# Shaping a minibinder for a Sphingomonas oxidoreductase

The target is an NAD(P)H-dependent oxidoreductase from Sphingomonas, and the sequence used here may represent just one domain of it.

Target sequence: MSQQAFASPRHVVVLAHPNADSFNASVVRTYCETACSCGQETIVRDLYAMDFNPVLTDDERPQKQGVRLSPDVEAELAVIRGADIYTFVYPIWFAMPPAMMIGYIDRVIGAGVTARAIQDRAGESVLSGQHMLNITSSATRDVWLDEQGQVQSLRTLVGDYLRNALAARSCEHLHLGGVVEGNSKRFVDQALYEVFERARKVCAMLAAERHAGSNRQFSADRS

The starting binder, a miniprotein of 63 residues: MNLYKMSDEELKAFFLRKLREADEVDKSGASYEEYGYLNREMARYAKKLFKEILRNYGVKVPD

Co-folded model of the target and the binder:
Amino acid sequence: MSQQAFASPRHVVVLAHPNADSFNASVVRTYCETACSCGQETIVRDLYAMDFNPVLTDDERPQKQGVRLSPDVEAELAVIRGADIYTFVYPIWFAMPPAMMIGYIDRVIGAGVTARAIQDRAGESVLSGQHMLNITSSATRDVWLDEQGQVQSLRTLVGDYLRNALAARSCEHLHLGGVVEGNSKRFVDQALYEVFERARKVCAMLAAERHAGSNRQFSADRS
Amino acid sequence: MNLYKMSDEELKAFFLRKLREADEVDKSGASYEEYGYLNREMARYAKKLFKEILRNYGVKVPD
């Protein structure tokens, strides 16, 4: 009789790319297949396939009477809440994430978060207390991006700022440079291996956290 | 480790080693703690991935 079974760790994977056959779609597939192979749950949010509306409206901004979330945002939050990790997969096209991903951050990730809450590090989001991973790609090589400071700027804006503002448990990055149309199988193989290894390490971390959390809760109840 | 700086021979050796490690987990249930194989199903997925990679480098591997 087993009574110490843990609920499986859950990954929300958000994809922003218009082409289902893209390299970014292959990243999501490898990530999700890796997580599923170790018994962890994945939920994919393919923003382009969902026809997600990225435009924040005035009613969605914090106001004196509170925040009114649009029905699509409320439905999205119901789908993604409670995940152990939020993994964002997107290309960097003009040194920036796609508008679709930025809109998702504006409307869903940042839903109801005020500037004051950010200043007090008390923002409440689906990310609060959870892990965050960004898997990004660019046509430029890492060296060129690093020389222009773009890699660090991206990590600061989409990583460090959000982690601090929303009190995420962690924020990690995997950047895959040199992704162009017609990449060799060798390049794609190496990139997907890096995705596999990162997903495997994430899965191991989440499994360990679930096991340690269960043991700690058990010990505290007896103390 | 920077895979993009490895020679073709180094890459082949690297993925052959990874394949052997995954195969050991699949066959015996042994895990390599450093690499976090949680079960045989994960190892089977890893074997499929590494075999495809090796085939793309021209290495003959069984189905």
């Amino acid at each position: 009789m087993s009574q110490q079974a843990f609920a499986s760790p859950r990954h929300v994977v958000v994809l922003a790319h218009p082409n289902a056959d893209s390299f970014n779609a292959s990243v999501v597939r490898t990530y999700c297949e890796t997580a599923c192979s170790c018994g962890q749950e994945t939920i994919v949010r393919d923003l382009y396939a969902m026809d997600f509306n990225p435009v924040l409206t005035d009613d969605e901004r914090p106001q004196k009477q509170g925040v009114r979330l649009s029905p699509d945002v409320e439905a999205e939050l119901a789908v993604i809440r409670g995940a152990d990790i939020y993994t964002f997969v997107y290309p960097i096209w003009f040194a920036m994430p796609p508008a679709m991903m930025i809109g998702y951050i504006d409307r869903v990730i940042g839903a109801g978060v005020t500037a004051r809450a950010i200043q007090d590090r008390a923002g409440e989001s689906v990310l609060s207390g959870q892990h965050m991973l960004n898997i990004t790609s660019s046509a430029t090589r890492d060296v060129w991006l690093d020389e222009q400071g773009q890699v660090q700027s991206l990590r600061t804006l989409v990583g460090d700022y959000l982690r601090n503002a929303l009190a995420a448990r962690s924020c990690e990055h995997l950047h895959l440079g040199g992704v162009v149309e017609g990449n060799s199988k060798r390049f794609v193989d190496q990139a997907l291996y890096e995705v596999f290894e990162r997903a495997r390490k994430v899965c191991a971390m989440l499994a360990a956290e679930r096991h340690a959390g269960s043991n700690r809760q058990f010990s505290a109840d007896r103390s | 480790m920077n895979l993009y700086k490895m020679s073709d021979e180094e890459l082949k050796a690297f993925f052959l080693r990874k394949l052997r490690e995954a195969d050991e987990v699949d066959k015996s249930g042994a895990s390599y703690e450093e690499y976090g194989y949680l079960n045989r199903e994960m190892a089977r997925y890893a074997k499929k991935l590494f075999k495809e990679i090796l085939r793309n480098y021209g290495v003959k591997v069984p189905d």

The site is a helical surface of the target, formed by one stretch from T30 to C38 and another from K185 to A207. It mixes charged residues such as R186, D189 and R200 with the aromatic rings of Y193 and F196 and the small side chains of C38, C203 and A204.

All structures and binding effects described here are computed, not measured. Each candidate is made from the working design, the best one so far, and is compared with it. At first this is the starting binder, which cannot be placed on the target with any confidence.

## N to D at position 56

What happens when N56, in the binder's second helix, becomes D? The mutation is predicted to stabilize the complex greatly, and a defined binding mode emerges. D56 lies against the target's K185, forms a salt bridge with it and makes a backbone hydrogen bond to the target's R186.

N and D are nearly the same size, so the new negative charge is the likely source of the gain. It sits close to the like charge of the target's D189, but the basic neighbors apparently outweigh that repulsion. This candidate becomes the working design.

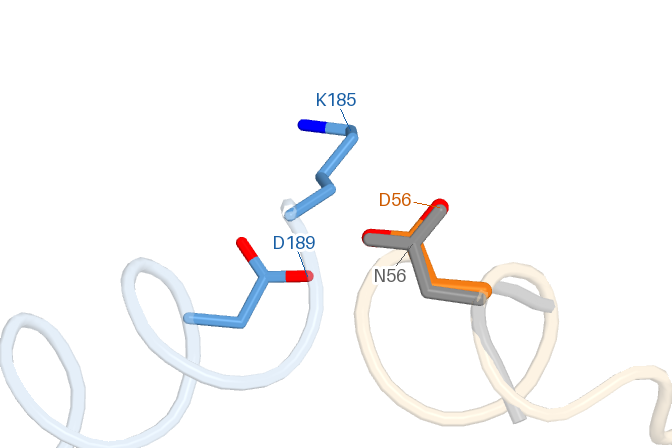
N to D at binder position 56, with the old side chain in gray, the new one in orange and the target's K185 and D189 in blue. Each close-up shows one of several predicted models, with close polar atoms joined by dashes; the text goes by what most predictions agree on, which may be fewer bonds.

## L to V at position 38

How does the binder fare with V in place of L38, in the loop between its helices? The change is computed to be favorable. L38 rests on the target's C38, C203, A204 and A207, and V38 keeps these contacts except the one with A207.

Reaching more residues is therefore not always an advantage. The shorter, branched side chain may fit this patch of small residues more neatly, though the contacts alone do not establish why. V38 joins D56 in the working design.

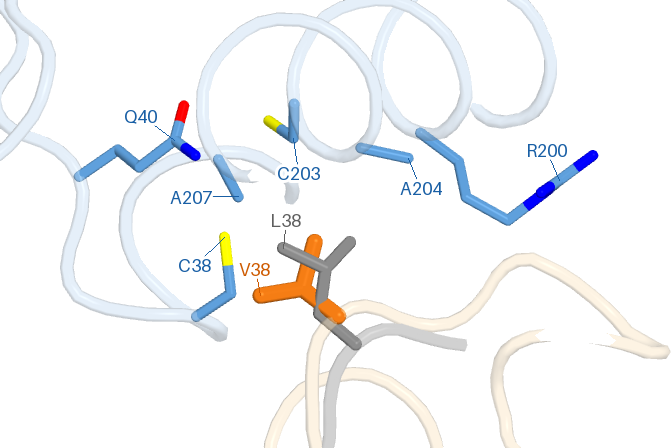
L to V at binder position 38, shown with the target's C38, Q40, R200, C203, A204 and A207.

## N to D at position 2

What does N to D do at position 2, near the binder's amino terminus? Predicted stability stays about the same. Neither side chain keeps up any contact with the target, so the added charge has no evident partner. The working design retains N2.

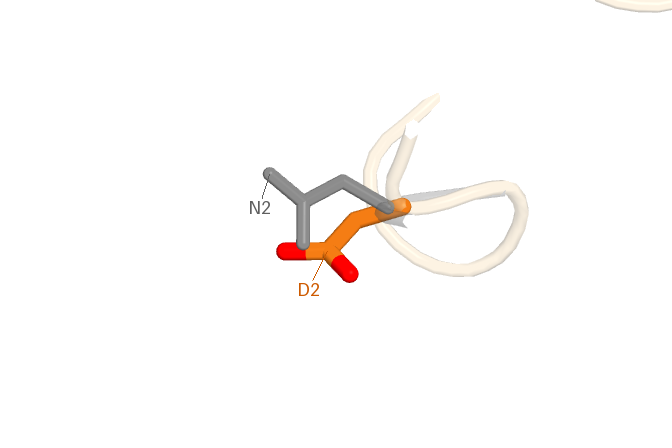
N to D at binder position 2, with no target residue near enough to be drawn.

## K to F at position 18 and Y to S at position 37

What follows from putting F at position 18 in the binder's first helix and S at position 37 in its loop? Together they are predicted to destabilize the complex severely, and the binder adopts a different pose.

In the working design, K18 grazes the target's Y193 and Y37 lies against the target's R200. In the candidate, F18 meets the target's K201 instead, while S37 has no lasting contact. Losing the ring beside R200 could loosen the loop, and a new exposed ring could encourage another placement, but the paired mutations cannot be judged separately. Neither is kept.

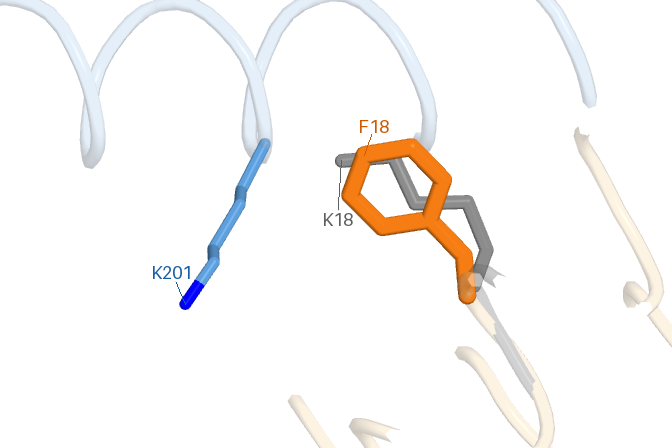
K to F at binder position 18 near the target's K201, with the old binder laid onto the new pose.

## A to V at position 46

How does the complex respond when A46, in the binder's second helix, grows into V? The result is computed to be highly unfavorable. A46 sits against the ring of the target's F196, whereas the candidate has no reliable placement at all.

A plausible reading is that this spot has room for a methyl group and little more. V is also a weaker helix former than A, which may add to the cost. A46 stays.

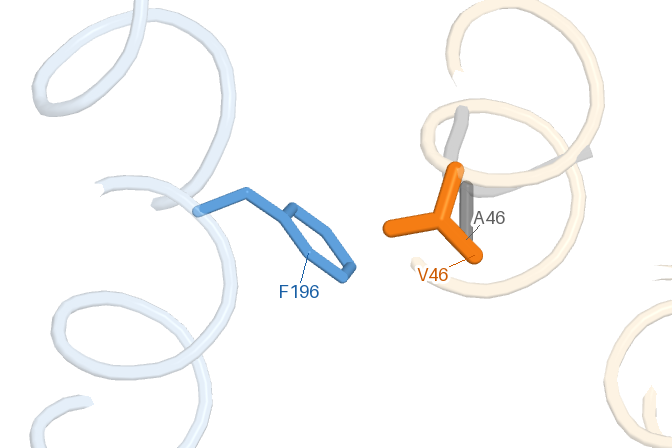
A to V at binder position 46 beside the target's F196, with the variant laid onto the earlier design's pose.

## G to E at position 36

What is the effect of exchanging G36 in the binder's loop for E? The mutation is computed to be roughly neutral. The backbone hydrogen bond to the target's R200 survives, E36 adds contact with the target's K201, and the binder's M42 now touches the target's T34.

These extra contacts bring no clear benefit. A bond made through the backbone can persist with either residue, which may explain the tolerance. The working design keeps G36.

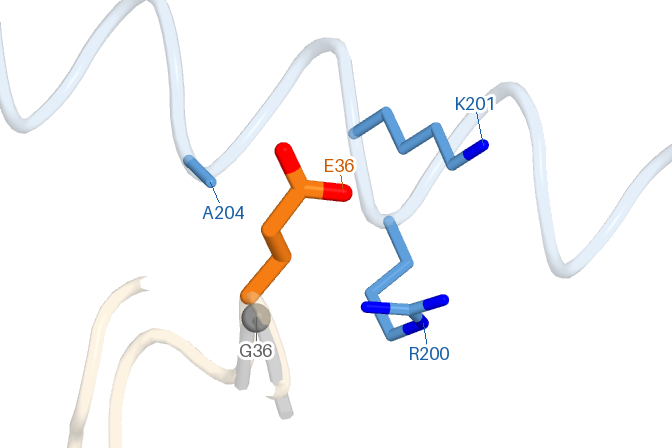
G to E at binder position 36, shown with the target's R200, K201 and A204.

## Y to V at position 37

What if the binder's Y37 is replaced by V? A large destabilization of the complex is predicted. Y37 leans on the target's R200, but V37 holds no steady contact with the target.

The effect spreads along the binder's loop: G36 loses its backbone hydrogen bond to the target's R200, and V38 leaves the target's C203 and A204. A new hydrogen bond between the backbones of binder M42 and target S37 does not compensate. The ring seems to help seat the whole loop, and it is retained.

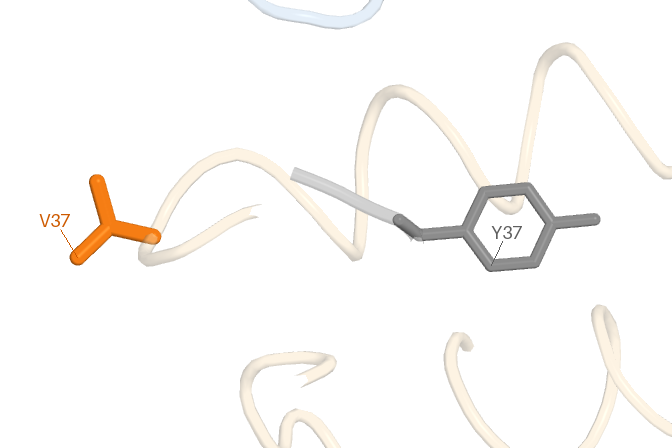
Y to V at binder position 37, with the old binder laid onto the new pose and no target residue close enough to be drawn.

## Y to L at position 37

How does L perform at the same binder position? It too is computed to be strongly unfavorable. In place of the ring's contact with the target's R200, L37 only brushes R200 and F196. The binder's V38 again loses the target's C203 and A204, and its N39 no longer rests on the target's C38.

Since both V and L fall short, hydrophobic character alone appears insufficient. A broad aromatic face can lie along an arginine side chain in a way that branched aliphatic groups cannot. Y37 remains.

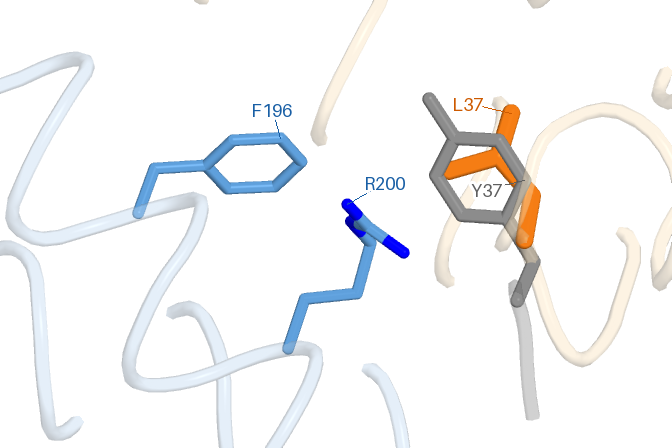
Y to L at binder position 37, shown with the target's F196 and R200.

## L to F at position 3 and F to L at position 14

What comes of placing F at binder position 3, near the terminus, and L at position 14, in the first helix? The pair leaves the predicted stability essentially unchanged. Both original residues contact the target's Y193. F3 keeps that contact and extends to the target's Q190 and E194, while L14 loses its hold on the target. The binder's Y4 also withdraws from the target's F187 and Q190.

Gains and losses may cancel, or both mutations may matter little. Neither is carried forward.

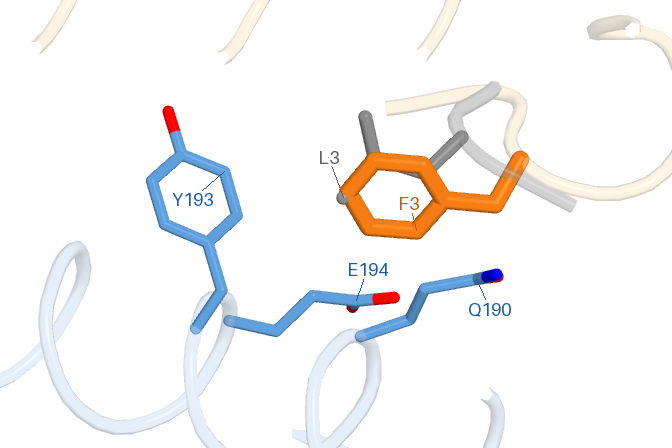
L to F at binder position 3, shown with the target's Q190, Y193 and E194.

## N to D at position 2 and E to A at position 41

What happens when D at binder position 2 is combined with A at position 41, in the second helix? This candidate is predicted to stabilize the complex. The contacts offer little explanation: position 2 still makes no steady contact, A41 skims the target's S37 just as E41 does, and the binder's Y4 loses the target's F187 and Q190.

Because D2 alone is neutral, the gain probably comes from A41 or from the combination. A favors helix formation, and removing a charge at the edge of the interface may also help. Both mutations enter the working design.

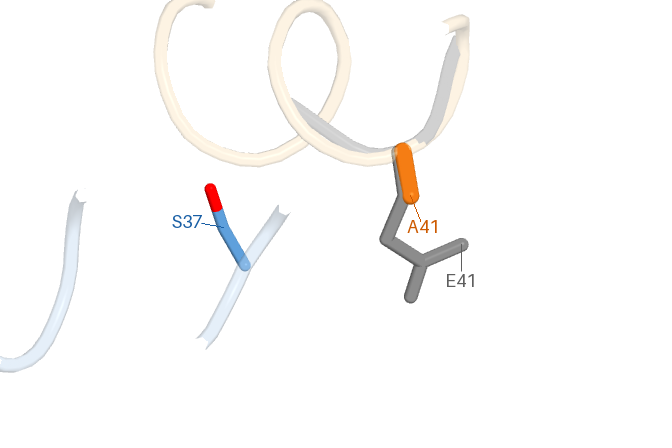
E to A at binder position 41, beside the target's S37.

## A to S at position 46

What does S do in place of the binder's A46? The mutation is computed to be very unfavorable, even though S46 touches the target's F196 just as A46 does.

Size alone thus seems not to be the whole requirement. A hydroxyl is probably costly to bury against a nonpolar ring, and S supports a helix less well than A. Taken with the result for V, this suggests a need for something both small and nonpolar. A46 is kept.

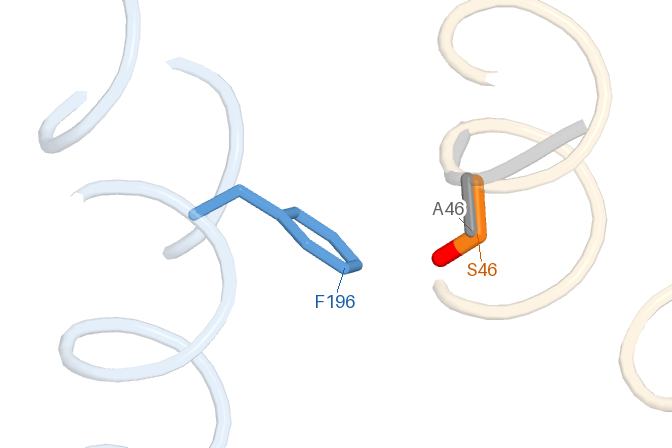
A to S at binder position 46, beside the target's F196.

## N to R at position 39 and I to Y at position 53

How does the binder fare with R at loop position 39 and Y at position 53 in its second helix? The pair is predicted to destabilize the complex sharply. In the working design, N39 rests on the target's C38 and hydrogen bonds to its backbone, while I53 contacts the target's D189. The candidate has no dependable binding mode.

Both replacements are bulkier and could crowd their surroundings, but this comparison cannot divide the cost between them. Both are discarded.

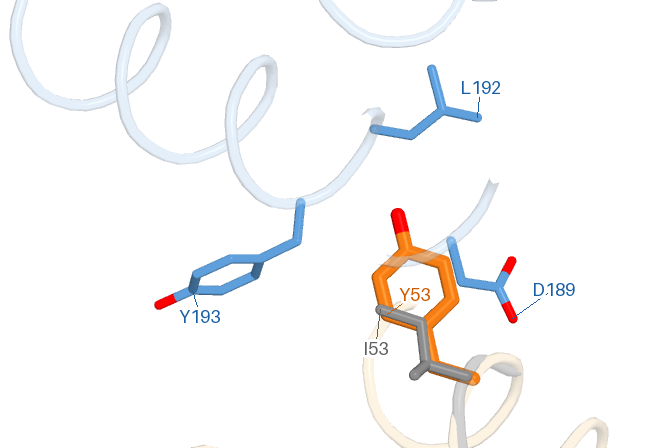
I to Y at binder position 53, shown with the target's D189, L192 and Y193.

## F to H at position 15

What is the result of turning F15, in the binder's first helix, into H? The computed effect is strongly unfavorable. F15 sits against the target's Y193, which H15 only just reaches. Farther away, the binder's N39 loses its hydrogen bond to the backbone of the target's C38, and its D56 loses the backbone bond to the target's R186. The binder's Y4 regains the target's F187.

The smaller, more polar ring probably supports Y193 less well, and the distant losses suggest a wider disturbance of the fit. F15 stays.

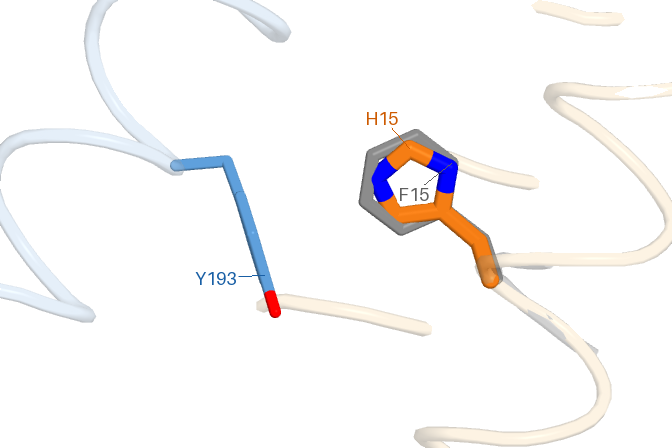
F to H at binder position 15, beside the target's Y193.

## K to T at position 18

How does T compare with K at binder position 18? It is predicted to destabilize the complex substantially. K18 by now lies firmly against the target's Y193, whereas T18 makes only glancing contact. The binder's Y4 gains a hydrogen bond and packing with the target's E194, without making up the difference.

The long, flexible chain of K can cover part of an aromatic ring while leaving its charge in water. T probably lacks the reach, and it is also less suited to a helix. The working design retains K18.

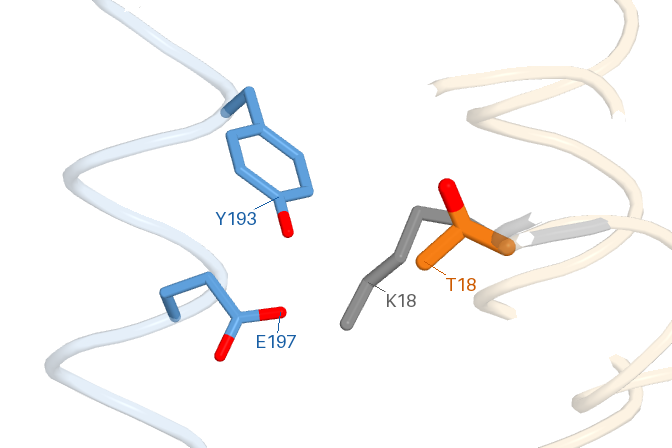
K to T at binder position 18, shown with the target's Y193 and E197.

## L to K at position 49

What happens when K replaces L49 in the binder's second helix? The mutation is computed to be unfavorable. L49 nestles against the target's F196, while K49 forms no stable contact with the target. The likely cost is the loss of nonpolar cover over that ring, with no lasting charge pair in return. L49 is kept.

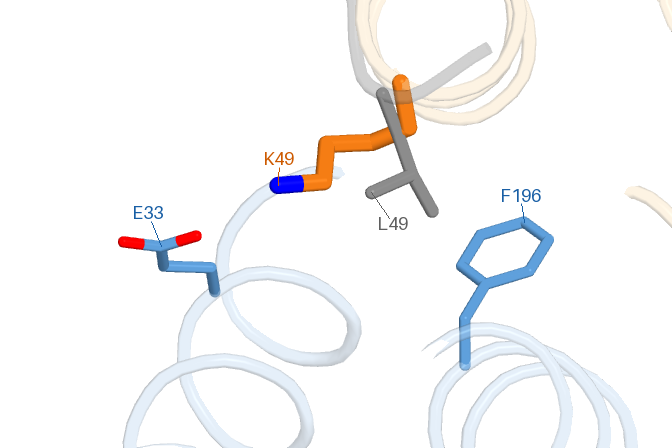
L to K at binder position 49, shown with the target's E33 and F196.

## V to P at position 38 and D to N at position 56

What follows when the binder takes P at position 38 and N at position 56? The predicted destabilization is large. In the working design, V38 covers the target's C38, C203 and A204, and D56 lies against the target's K185 and D189 with a backbone hydrogen bond to R186. With both replaced, the binder's placement becomes uncertain.

Restoring N56 undoes the mutation that first gave a defined pose, so it is a reasonable suspect. P could also distort the loop, and its share is unknown. Neither is adopted.

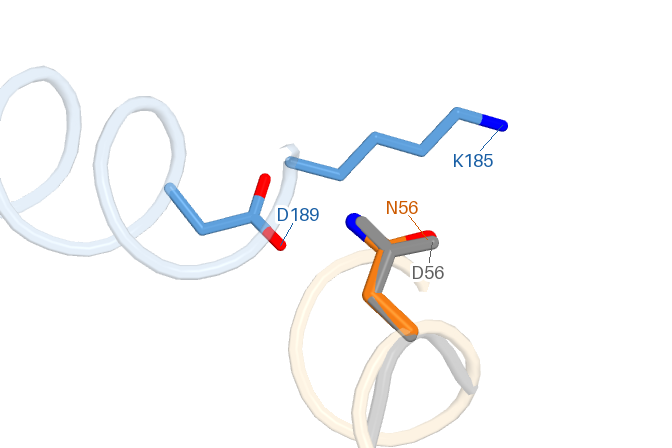
D to N at binder position 56 near the target's K185 and D189, with the variant laid onto the earlier design's pose.

## I to Y at position 53

What does Y at binder position 53 do on its own? It is predicted to destabilize the complex, though less than when paired with R39. Y53 keeps the contact that I53 makes with the target's D189 and also reaches the target's Y193.

However, the binder loses hydrogen bonds from N39 to the backbone of target C38, from D56 to target R186, and from Y57 to target Q190. The larger ring may nudge the helix out of alignment with these partners. I53 remains.

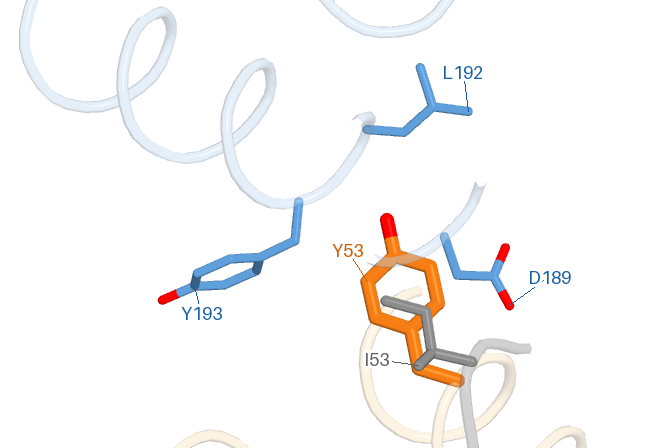
I to Y as a single mutation at binder position 53, shown with the target's D189, L192 and Y193.

## D to E at position 8

How does the complex respond when D8, in the binder's first helix, becomes E? The change is computed to be highly unfavorable. D8 forms a salt bridge with the target's R186, but with E8 the binder cannot be positioned reliably.

The charge is unchanged, so geometry is the likelier cause. An extra methylene may misplace the carboxylate or alter the start of the helix, although the contacts cannot settle this. D8 is retained.

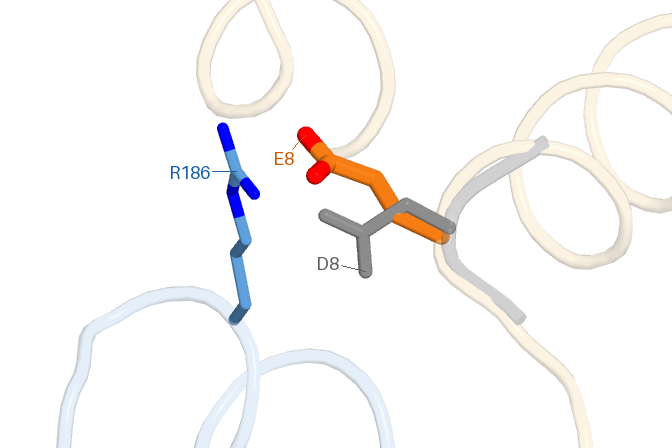
D to E at binder position 8 near the target's R186, with the variant laid onto the earlier design's pose.

## The final design

The best design overall carries N to D at position 2, L to V at position 38, E to A at position 41 and N to D at position 56. It is predicted to form a far more stable complex than the starting binder, and its interface is modelled with confidence.

Final sequence: MDLYKMSDEELKAFFLRKLREADEVDKSGASYEEYGYVNRAMARYAKKLFKEILRDYGVKVPD

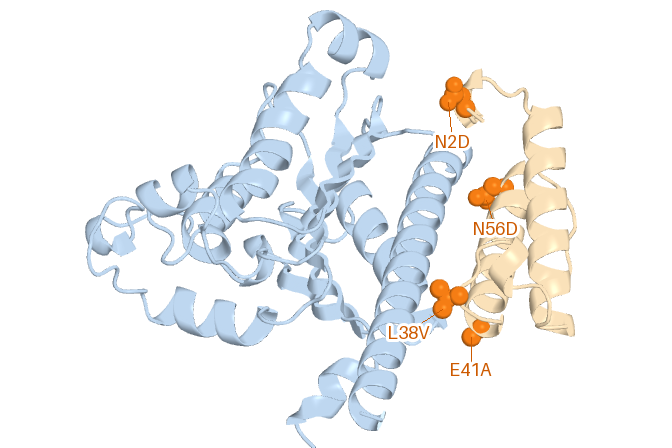
The whole final complex, with the target in pale blue, the binder in pale orange and the side chains that differ from the start as orange spheres.

## What this target wants from a binder

Near the target's K185 and R186, the predictions favor short acidic side chains, with D at binder positions 56 and 8. The binder's I53 and Y57 complete this region, the first meeting the target's D189 and the second resting on R186 and hydrogen bonding to Q190.

In the center, they favor close nonpolar contact with the target's aromatic rings. The binder's L3, F14, F15 and the long chain of K18 gather around Y193, A46 and L49 meet F196, and F50 spans both. Position 46 appears to need a small nonpolar residue. The binder's M42 and Y45, not varied here, extend the interface toward the target's C38 and E33.

In the binder's loop, the predictions favor Y37 against the target's R200 and a compact V38 on the target's C38, C203 and A204, flanked by hydrogen bonds from G36 and N39. They also favor A41, at least alongside D2, while positions 2 and 36 tolerate an acidic residue.

They argue against removing the ring at binder position 37, adding bulk at 46 or 53, introducing polarity at 15, 46 or 49, shortening K18 and lengthening D8. On this surface, preserving the fit of existing contacts is predicted to matter more than adding new ones.